Nanobody design against Acidovorax CheC

The target was the chemotaxis protein CheC from Acidovorax, possibly a single domain of it.

Target sequence: MTAKLDAEQIDALSEIFNIGVGKAAAAMGRLMHDEVLLSVPHVSIFTVSEAAQQLGAAGSTMHGIRQPFRGVFNGDALLIFPGDKSLEIVRIVAGQSVPGEDLSAIEQDAMSELGNVMLSACLAALADLLGNEFELSPPRVDVGDSRTILGTRIQNHLVVFLHIRFELLSSQIEGFVVFVLNTTSLVALRAAVDRLLGRPVPAD

Starting nanobody (VHH), numbered sequentially along the chain: QVQLVESGGGLVRTGGSLRLSCAASGSGFSPSFTKWYRQAPGLQREWIATIFSRGSTVYASSVEGRFTGSRENEETVYLYLNNLEPEDTAVYYCEVFNSSDGEAYWGQGTQVTVSS

Modelled complex:
């Protein structure tokens, strides 16, 4: 069965995603002492390779904080920052007296915890709006290009790809909030969105 | 709702030690960026320590080497205050971000008074 979303489902999912990322942005703004601007959200069905192209030029180094989630549908939530901003982020969120060198463990812990705050806030808002609960796995911090950050086994496999760009105005740090779901999750995702829209939903 | 309660404050002489605790209660709690602050009368609240859930801790320069933070479990952290000075007199607060809802929570504070 070919996985598809109609225009109303895409609009609803985009609005739900934007609300969830808005909660994450509020948390980020508080943690970073900065104003967060969000782009228009995008919902697409892409190959993993095509999704990676949305996140930046090939060869650009990034930090990705990845947290698998499970519930009525499953996927990965990611918070992505430019690779050259990691120390600045650590100092803002953890304390300005953090040393400039020998930061590997502190950087990992700070980034992991930032992802946990941000992505949990986002997912909690989605859970509330969709009337479902999700279990979020411990975060993993990866460093690399967009293909490494998406961390996928099969590059030509189709995924449901939700992404939004953010900008921290004072710090001039840009990044992404990304949700990646496999197409088997699309059926459950459509059902959850259809319940929100008041549409008939098939029995399990 | 999550509630935080600081305790362990009191009156102590210069050079003394105290152990503060920050205990959470309520449902849906998943702590992140657990921080200690203090506020002396008429001054701005000062950050003093951050305790990460994964094990790292960081301290403000004003307390580094004298204060030690540790996590007992998801609901409880401690701040050990050693070699206390009159300048450490303040109300000590904990703040935690609850990763389940992305909101910050604060306790009511615990008073530490260091006499000469």
């Amino acid at each position: 069965m070919t996985a598809k979303l109609d225009a109303e489902q895409i609009d609803a999912l985009s609005e739900i995603f934007n609300i969830g990322v808005g909660k994450a942005a509020a948390a980020m703004g508080r943690l970073m002492h900065d104003e967060v601007l969000l782009s228009v959200p995008h919902v697409s069905i892409f190959t993993v390779s095509e999704a990676a192209q949305q996140l930046g030029a090939a060869g650009s180094t990034m930090h990705g904080i990845r947290q698998p989630f499970r519930g009525v549908f499953n996927g990965d939530a990611l918070l992505i920052f430019p690779g050259d901003k990691s120390l600045e982020i650590v100092r803002i969120v953890a304390g300005q007296s953090v040393p400039g060198e020998d930061l590997s463990a502190i950087e990992q812990d700070a980034m992991s915890e930032l992802g946990n705050v941000m992505l949990s806030a986002c997912l909690a808002a989605l859970a509330d709006l969709l009337g479902n609960e999700f279990e979020l796995s411990p975060p993993r911090v990866d460093v690399g290009d967009s293909r490494t950050i998406l961390g996928t086994r099969i590059q030509n496999h189709l995924v449901v790809f939700l992404h939004i760009r953010f900008e921290l105005l004072s710090s001039q740090i840009e990044g992404f909030v990304v949700f990646v779901l496999n197409t088997t999750s699309l059926v459950a995702l459509r059902a959850a969105v259809d319940r929100l829209l008041g549409r008939p939903v098939p029995a399990d | 709702q999550v509630q935080l309660v600081e305790s362990g404050g009191g009156l102590v002489r210069t050079g003394g030690s105290l152990r503060l605790s920050c205990a959470a209660s309520g449902s849906g709690f998943s702590p992140s960026f657990t921080k200690w602050y203090r506020q002396a009368p008429g001054l701005q609240r000062e950050w003093i320590a951050t305790i990460f859930s994964r094990g790292s801790t960081v301290y403000a320069s004003s307390v580094e080497g004298r204060f030690t933070g540790s996590r007992e479990n998801e609901e409880t952290v401690y701040l050990y205050l050693n070699n206390l000075e009159p300048e450490d007199t303040a109300v000590y607060y904990c703040e935690v971000f609850n990763s389940s809802d992305g909101e910050a929570y604060w306790g009511q504070g615990t008073q530490v008074t260091v006499s000469s």

All structures and binding outcomes here were predicted computationally, and none was measured in an experiment.

Step 1. Tyrosine in place of Gly55, in CDR2 of the starting design, shifted predicted binding unfavorably. The glycine had only grazed the target's Asp109, and the tyrosine could not be placed with confidence, so there were no new contacts to interpret. Glycine allows tight turns and takes up little room, and either property may have mattered here. The starting sequence remained the working design.

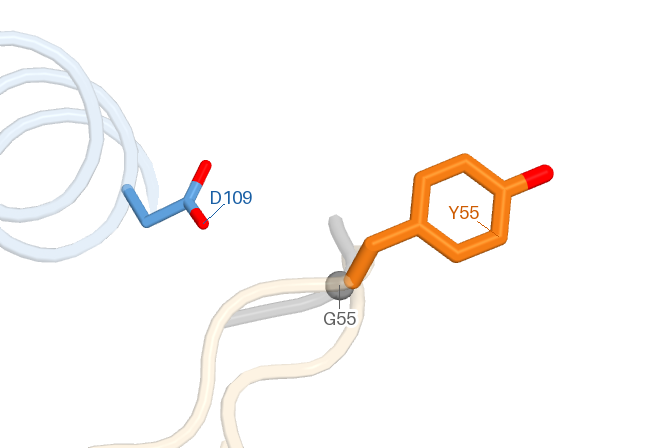
Tyrosine in place of Gly55 near the target's Asp109, with the old side chain in gray, the new one in orange and target residues in blue. The close-ups each come from a single predicted structure, whose polar contacts are dashed; the description keeps to bonds found in a majority of the models.

Step 2. Aspartate in place of Glu103, in CDR3, left predicted binding flat against the working design. The glutamate had made no consistent contact, whereas the shorter aspartate formed a salt bridge with the target's Arg30. Exposed charge pairs often yield little, because both partners are already well solvated by water, and that may have applied here. Glu103 was retained.

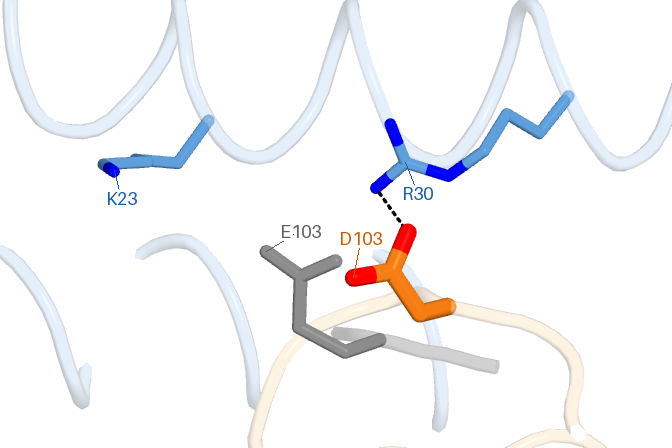
Aspartate in place of Glu103, shown with the target's Lys23 and Arg30.

Step 3. Predicted binding improved after alanine was put in place of Ser32 in CDR1. Both residues rested against the target's Glu113, and the only other difference was that the binder's Val58 lost contact with the target's Ala94. The contacts did not explain the gain, although the serine hydroxyl had made no hydrogen bond to the target and may have been costly to bury. Ala32 entered the working design.

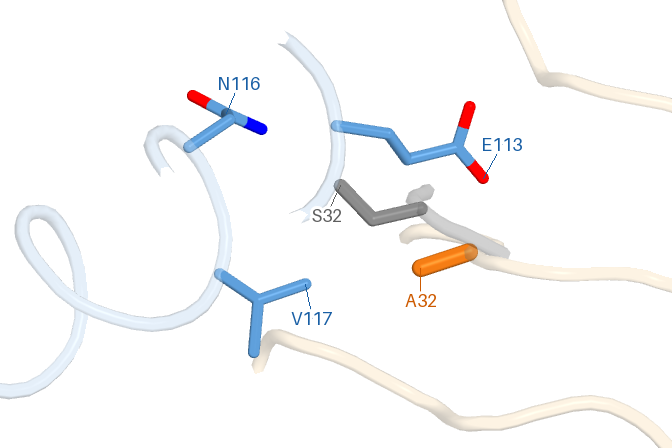
Alanine in place of Ser32, shown with the target's Glu113, Asn116 and Val117.

Step 4. With glutamate in place of Thr50 in CDR2, predicted binding came out about equal to that of the working design. The threonine had both touched the target's Ala94 and hydrogen-bonded to its backbone, and the glutamate kept only the packing. The binder's Phe52 also lost contact with Ala94, as did its Val58 with the target's Val98. Why these losses cost so little was unclear. Thr50 stayed.

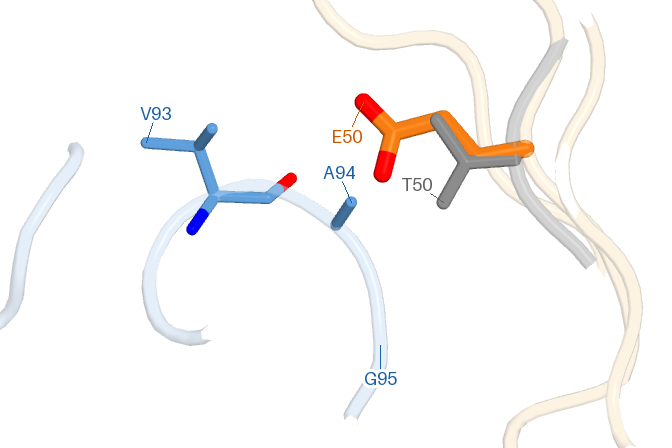
Glutamate in place of Thr50, shown with the target's Val93, Ala94 and Gly95.

Step 5. Serine in place of Val58, in CDR2 of the working design, moved predicted binding in the unfavorable direction. The valine had lain against the target's Val98, in a loop, and Ile106, in a helix. Serine gave up both for a hydrogen bond to the backbone of the target's Ala94, while the binder's Arg54 gained one to the backbone of the target's Pro139. The new polar contacts apparently did not make up for uncovering a hydrophobic patch, and Val58 was kept.

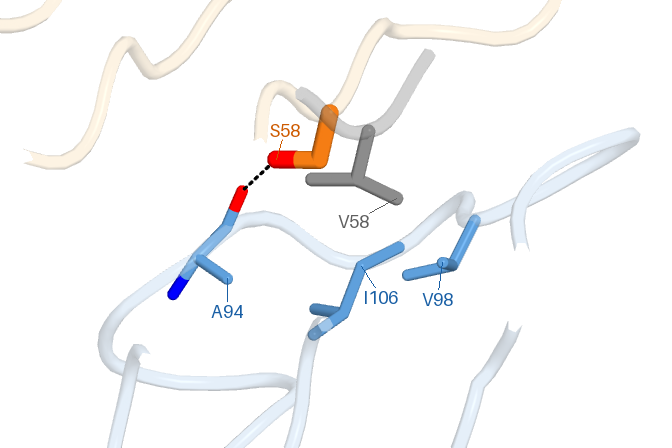
Serine in place of Val58, shown with the target's Ala94, Val98 and Ile106.

Step 6. Isoleucine in place of Thr57, also in CDR2, raised predicted binding above that of the working design. Neither residue made a lasting contact with the target, so the interface offered no direct explanation. An effect on the shape of CDR2 was possible, since the binder's Ser56 and Val58 on either side had both been seen in contact with the target. Ile57 was carried forward alongside Ala32.

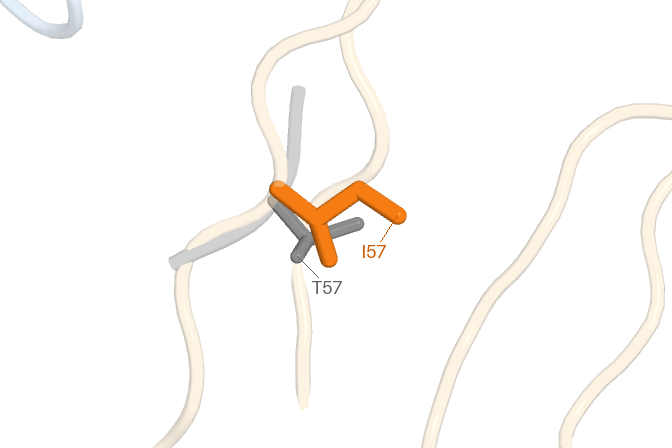
Isoleucine in place of Thr57, with no target residue near enough to be drawn.

Step 7. Predicted binding deteriorated after threonine was put in place of Val58. Threonine has nearly the shape of valine, with a hydroxyl replacing a methyl group. It held on to the target's Ile106 and hydrogen-bonded to the Ala94 backbone, but lost Val98. Elsewhere, the binder's Ser99 gained a hydrogen bond to the target's Asn116, while its Lys35 lost packing on Ala94, its Trp47 lost a hydrogen bond to the Ala94 backbone, and its Phe97 lost the target's Ala27. Both hydroxyl-bearing replacements had now given up Val98, suggesting that this site preferred a fully nonpolar side chain. The valine again stayed.

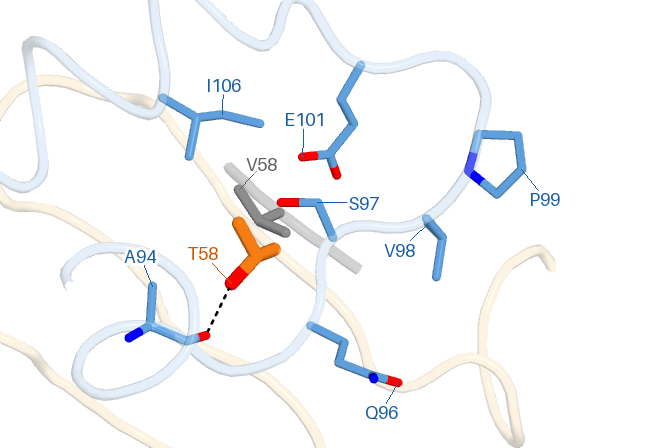
Threonine in place of Val58, shown with the target's Ala94, Gln96, Ser97, Val98, Pro99, Glu101 and Ile106.

Step 8. With tyrosine in place of Gly102 in CDR3, predicted binding came out stronger than for the working design. The glycine had made a hydrogen bond from its backbone to the target's Arg30. The tyrosine lost that bond but lay against Ala27 and Ala121, both in target helices, while the binder's Phe97 gave up its own contact with Ala27. Small alanines leave room on a helical surface, and a side chain that covered some of it plausibly helped. Tyr102 joined the working design.

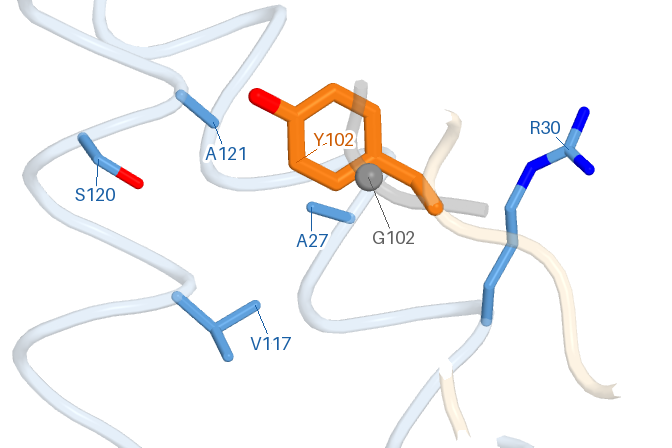
Tyrosine in place of Gly102, shown with the target's Ala27, Arg30, Val117, Ser120 and Ala121.

Step 9. Tyrosine in place of Phe33, in CDR1 of the working design, shifted predicted binding sharply for the worse. The phenylalanine had nestled among the target's Leu31, Val93, Glu113 and Leu114, with its own backbone hydrogen-bonded to Glu113. The tyrosine kept only Leu31. The binder's Ser53 also lost its backbone hydrogen bond to Glu113, and its Phe52 traded the target's Ile106 for Val93. New hydrogen bonds from the binder's Tyr102 to the target's Ser120 and Ala121 backbone did not compensate. The added hydroxyl probably found neither room nor a partner in this largely hydrophobic pocket. Phe33 was retained.

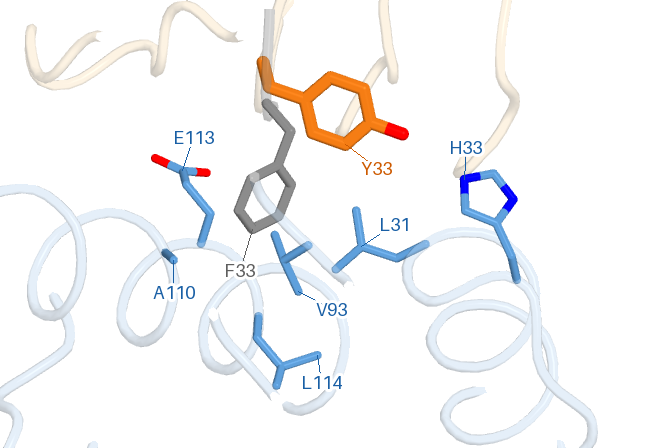
Tyrosine in place of Phe33, shown with the target's Leu31, His33, Val93, Ala110, Glu113 and Leu114.

Step 10. Asparagine in place of Arg54, in CDR2, sent predicted binding up relative to the working design. The arginine had lain against the target's Asp109 and Ser112, with a salt bridge to the former and a hydrogen bond to the latter. Asparagine simply hydrogen-bonded to Asp109. The binder's Tyr102 gained a backbone hydrogen bond to the target's Arg30, while its Phe52 lost Ile106 and its Ser56 lost a backbone hydrogen bond to Asp109. These contacts did not clearly account for the gain, though a short side chain may have been cheaper to hold in place than a long, flexible one. Asn54 was adopted.

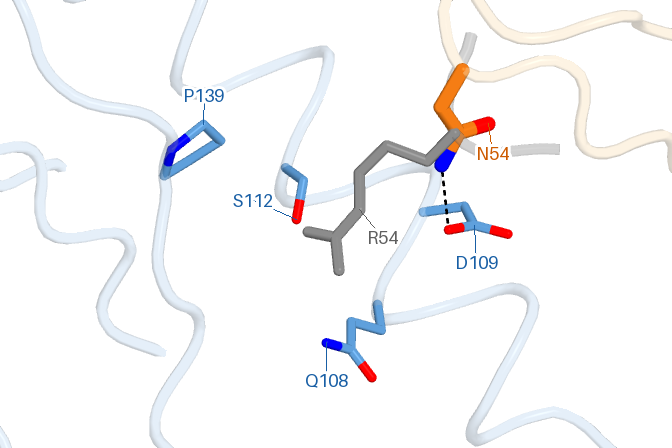
Asparagine in place of Arg54, shown with the target's Gln108, Asp109, Ser112 and Pro139.

Step 11. Predicted binding deteriorated greatly after glutamine was put in place of Phe33. Glutamine kept the packing on the target's Leu31 and Glu113 and the backbone hydrogen bond to Glu113, but no longer reached Val93 or Leu114. The binder's Ala32 lost Glu113 and its Lys35 lost packing on Ala94. Its Glu103 came to rest against the target's Arg30, and its Glu64 drew close to the like-charged Asp102 of the target. Glutamine and tyrosine both lost Val93 and Leu114, which suggested that the pocket needed a well-fitted nonpolar group. The working design was unchanged.

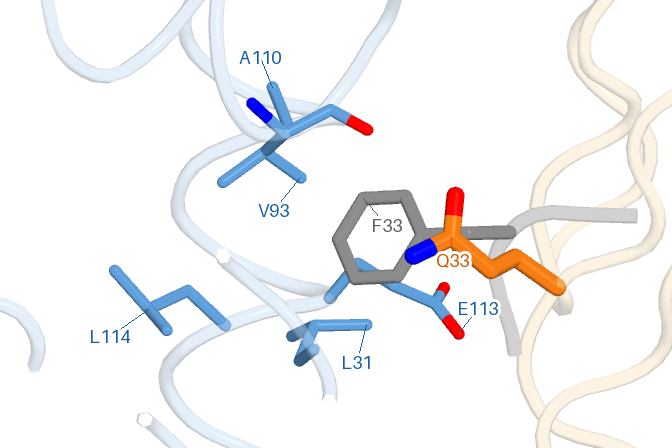
Glutamine in place of Phe33, shown with the target's Leu31, Val93, Ala110, Glu113 and Leu114.

Step 12. With aspartate in place of Gly28 in CDR1, predicted binding came out level with the working design. Neither residue engaged the target in any consistent way, so the new charge probably faced solvent. The substitution was not carried forward.

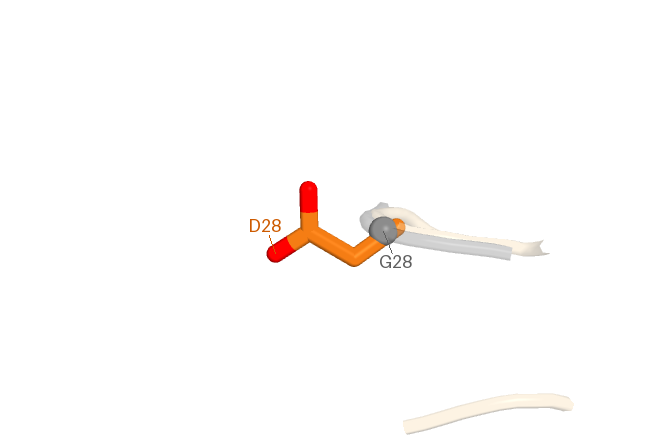
Aspartate in place of Gly28, with no target residue within drawing range.

Step 13. Asparagine in place of Tyr102, in CDR3 of the working design, left predicted binding about where it was. Asparagine kept the contact with the target's Ala27 and the backbone hydrogen bond to Arg30, but did not reach Ala121. The aromatic ring and the Ala121 contact therefore seemed dispensable. The advantage over glycine in step 8 may instead have come from covering Ala27 or from a less flexible loop. Tyr102 stayed.

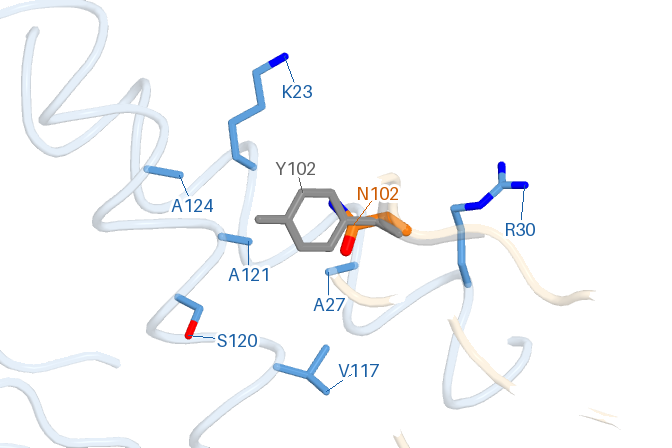
Asparagine in place of Tyr102, shown with the target's Lys23, Ala27, Arg30, Val117, Ser120, Ala121 and Ala124.

Step 14. Tyrosine in place of Phe97, in CDR3, brought predicted binding far below that of the working design. The phenylalanine had sat against the target's Arg30, Leu31 and Val117. Tyrosine still touched Arg30 and Leu31 and hydrogen-bonded to their backbones, but lost Val117. The binder's Lys35 and Phe52 lost packing on the target's Ala94, its Tyr102 lost Ala27, and its Glu64 again approached the target's Asp102. Satisfying the hydroxyl may have pulled the ring off its hydrophobic seat and shifted the whole binder. Phe97 was kept.

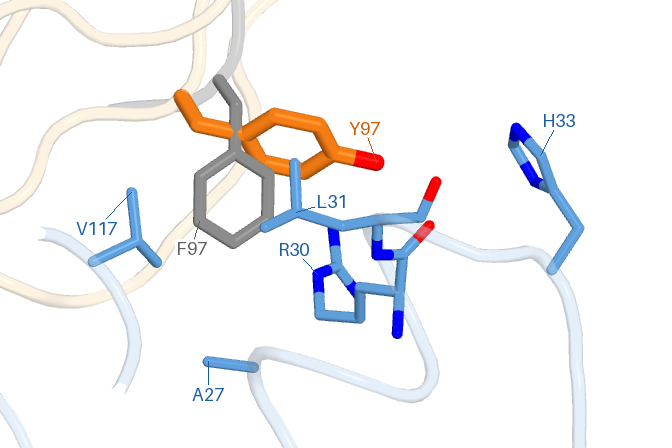
Tyrosine in place of Phe97, shown with the target's Ala27, Arg30, Leu31, His33 and Val117.

Step 15. Predicted binding declined after valine was put in place of Thr50 in CDR2. Valine still touched the target's Ala94 but could not hydrogen-bond to its backbone. The binder's Phe52 lost Ala94, and its Tyr102 lost the backbone hydrogen bond to the target's Arg30. Glutamate had given up the same Ala94 hydrogen bond in step 4 at no evident cost, albeit in an earlier design, so that bond alone did not explain the decline. The position may simply have suited polar side chains better. Thr50 remained.

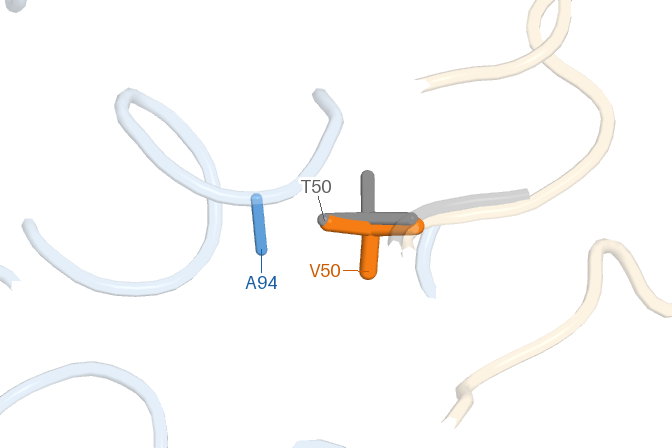
Valine in place of Thr50, shown with the target's Ala94.

Step 16. With glutamine in place of Phe52 in CDR2, predicted binding came out far weaker than for the working design. The phenylalanine had spanned the target's Ala94, Asp109, Ala110 and Glu113, whereas the glutamine could not be positioned reliably. A flexible polar chain was presumably a poor replacement for a flat ring bridging neighboring helices. The substitution was dropped.

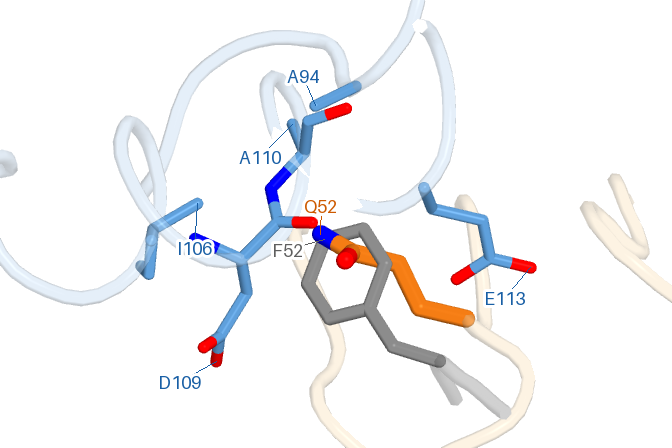
Glutamine in place of Phe52, shown with the target's Ala94, Ile106, Asp109, Ala110 and Glu113.

The best design overall was the one reached in step 10, with alanine in place of Ser32, asparagine in place of Arg54, isoleucine in place of Thr57 and tyrosine in place of Gly102. It was predicted to bind far better than the starting design, and its interface was modelled with confidence.

Final sequence: QVQLVESGGGLVRTGGSLRLSCAASGSGFSPAFTKWYRQAPGLQREWIATIFSNGSIVYASSVEGRFTGSRENEETVYLYLNNLEPEDTAVYYCEVFNSSDYEAYWGQGTQVTVSS

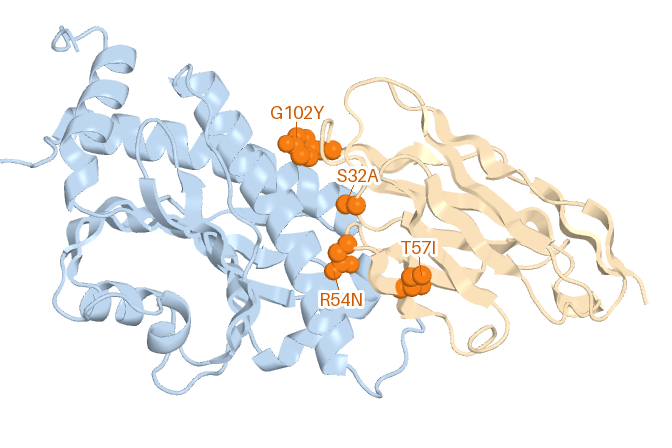
The whole final complex, with the target in pale blue, the binder in pale orange and the side chains that differ from the start as orange spheres.

Against this target, the predictions favored a largely hydrophobic interface carried by the binder's phenylalanines. Phe33 filled the pocket of the target's Leu31, Val93 and Leu114, Phe52 covered Ala94 and Ala110, and Phe97 lay on Arg30, Leu31 and Val117. The binder's Val58 added a nonpolar contact with the target's Val98 and Ile106. Around this core, the binder's Lys35, Trp47 and Thr50 hydrogen-bonded to the target backbone at Val93 and Ala94, its Ser53 to Glu113, and its Asn54 and Ser56 to Asp109.

Elsewhere on the binder, the predictions favored alanine over serine at 32, a short neutral amide over arginine at 54 and, for no evident reason, isoleucine over threonine at 57. Position 102 did well with either tyrosine or asparagine against the target's Ala27, and position 50 with threonine or glutamate. The predictions argued against tyrosine at 55, valine at 50 and hydroxyl side chains at 58, and they gave no reward for an added salt bridge to the target's Arg30. Above all, they disfavored polar groups at 33, 52 and 97, including tyrosine's lone hydroxyl at 33 and 97, even when new hydrogen bonds came with it.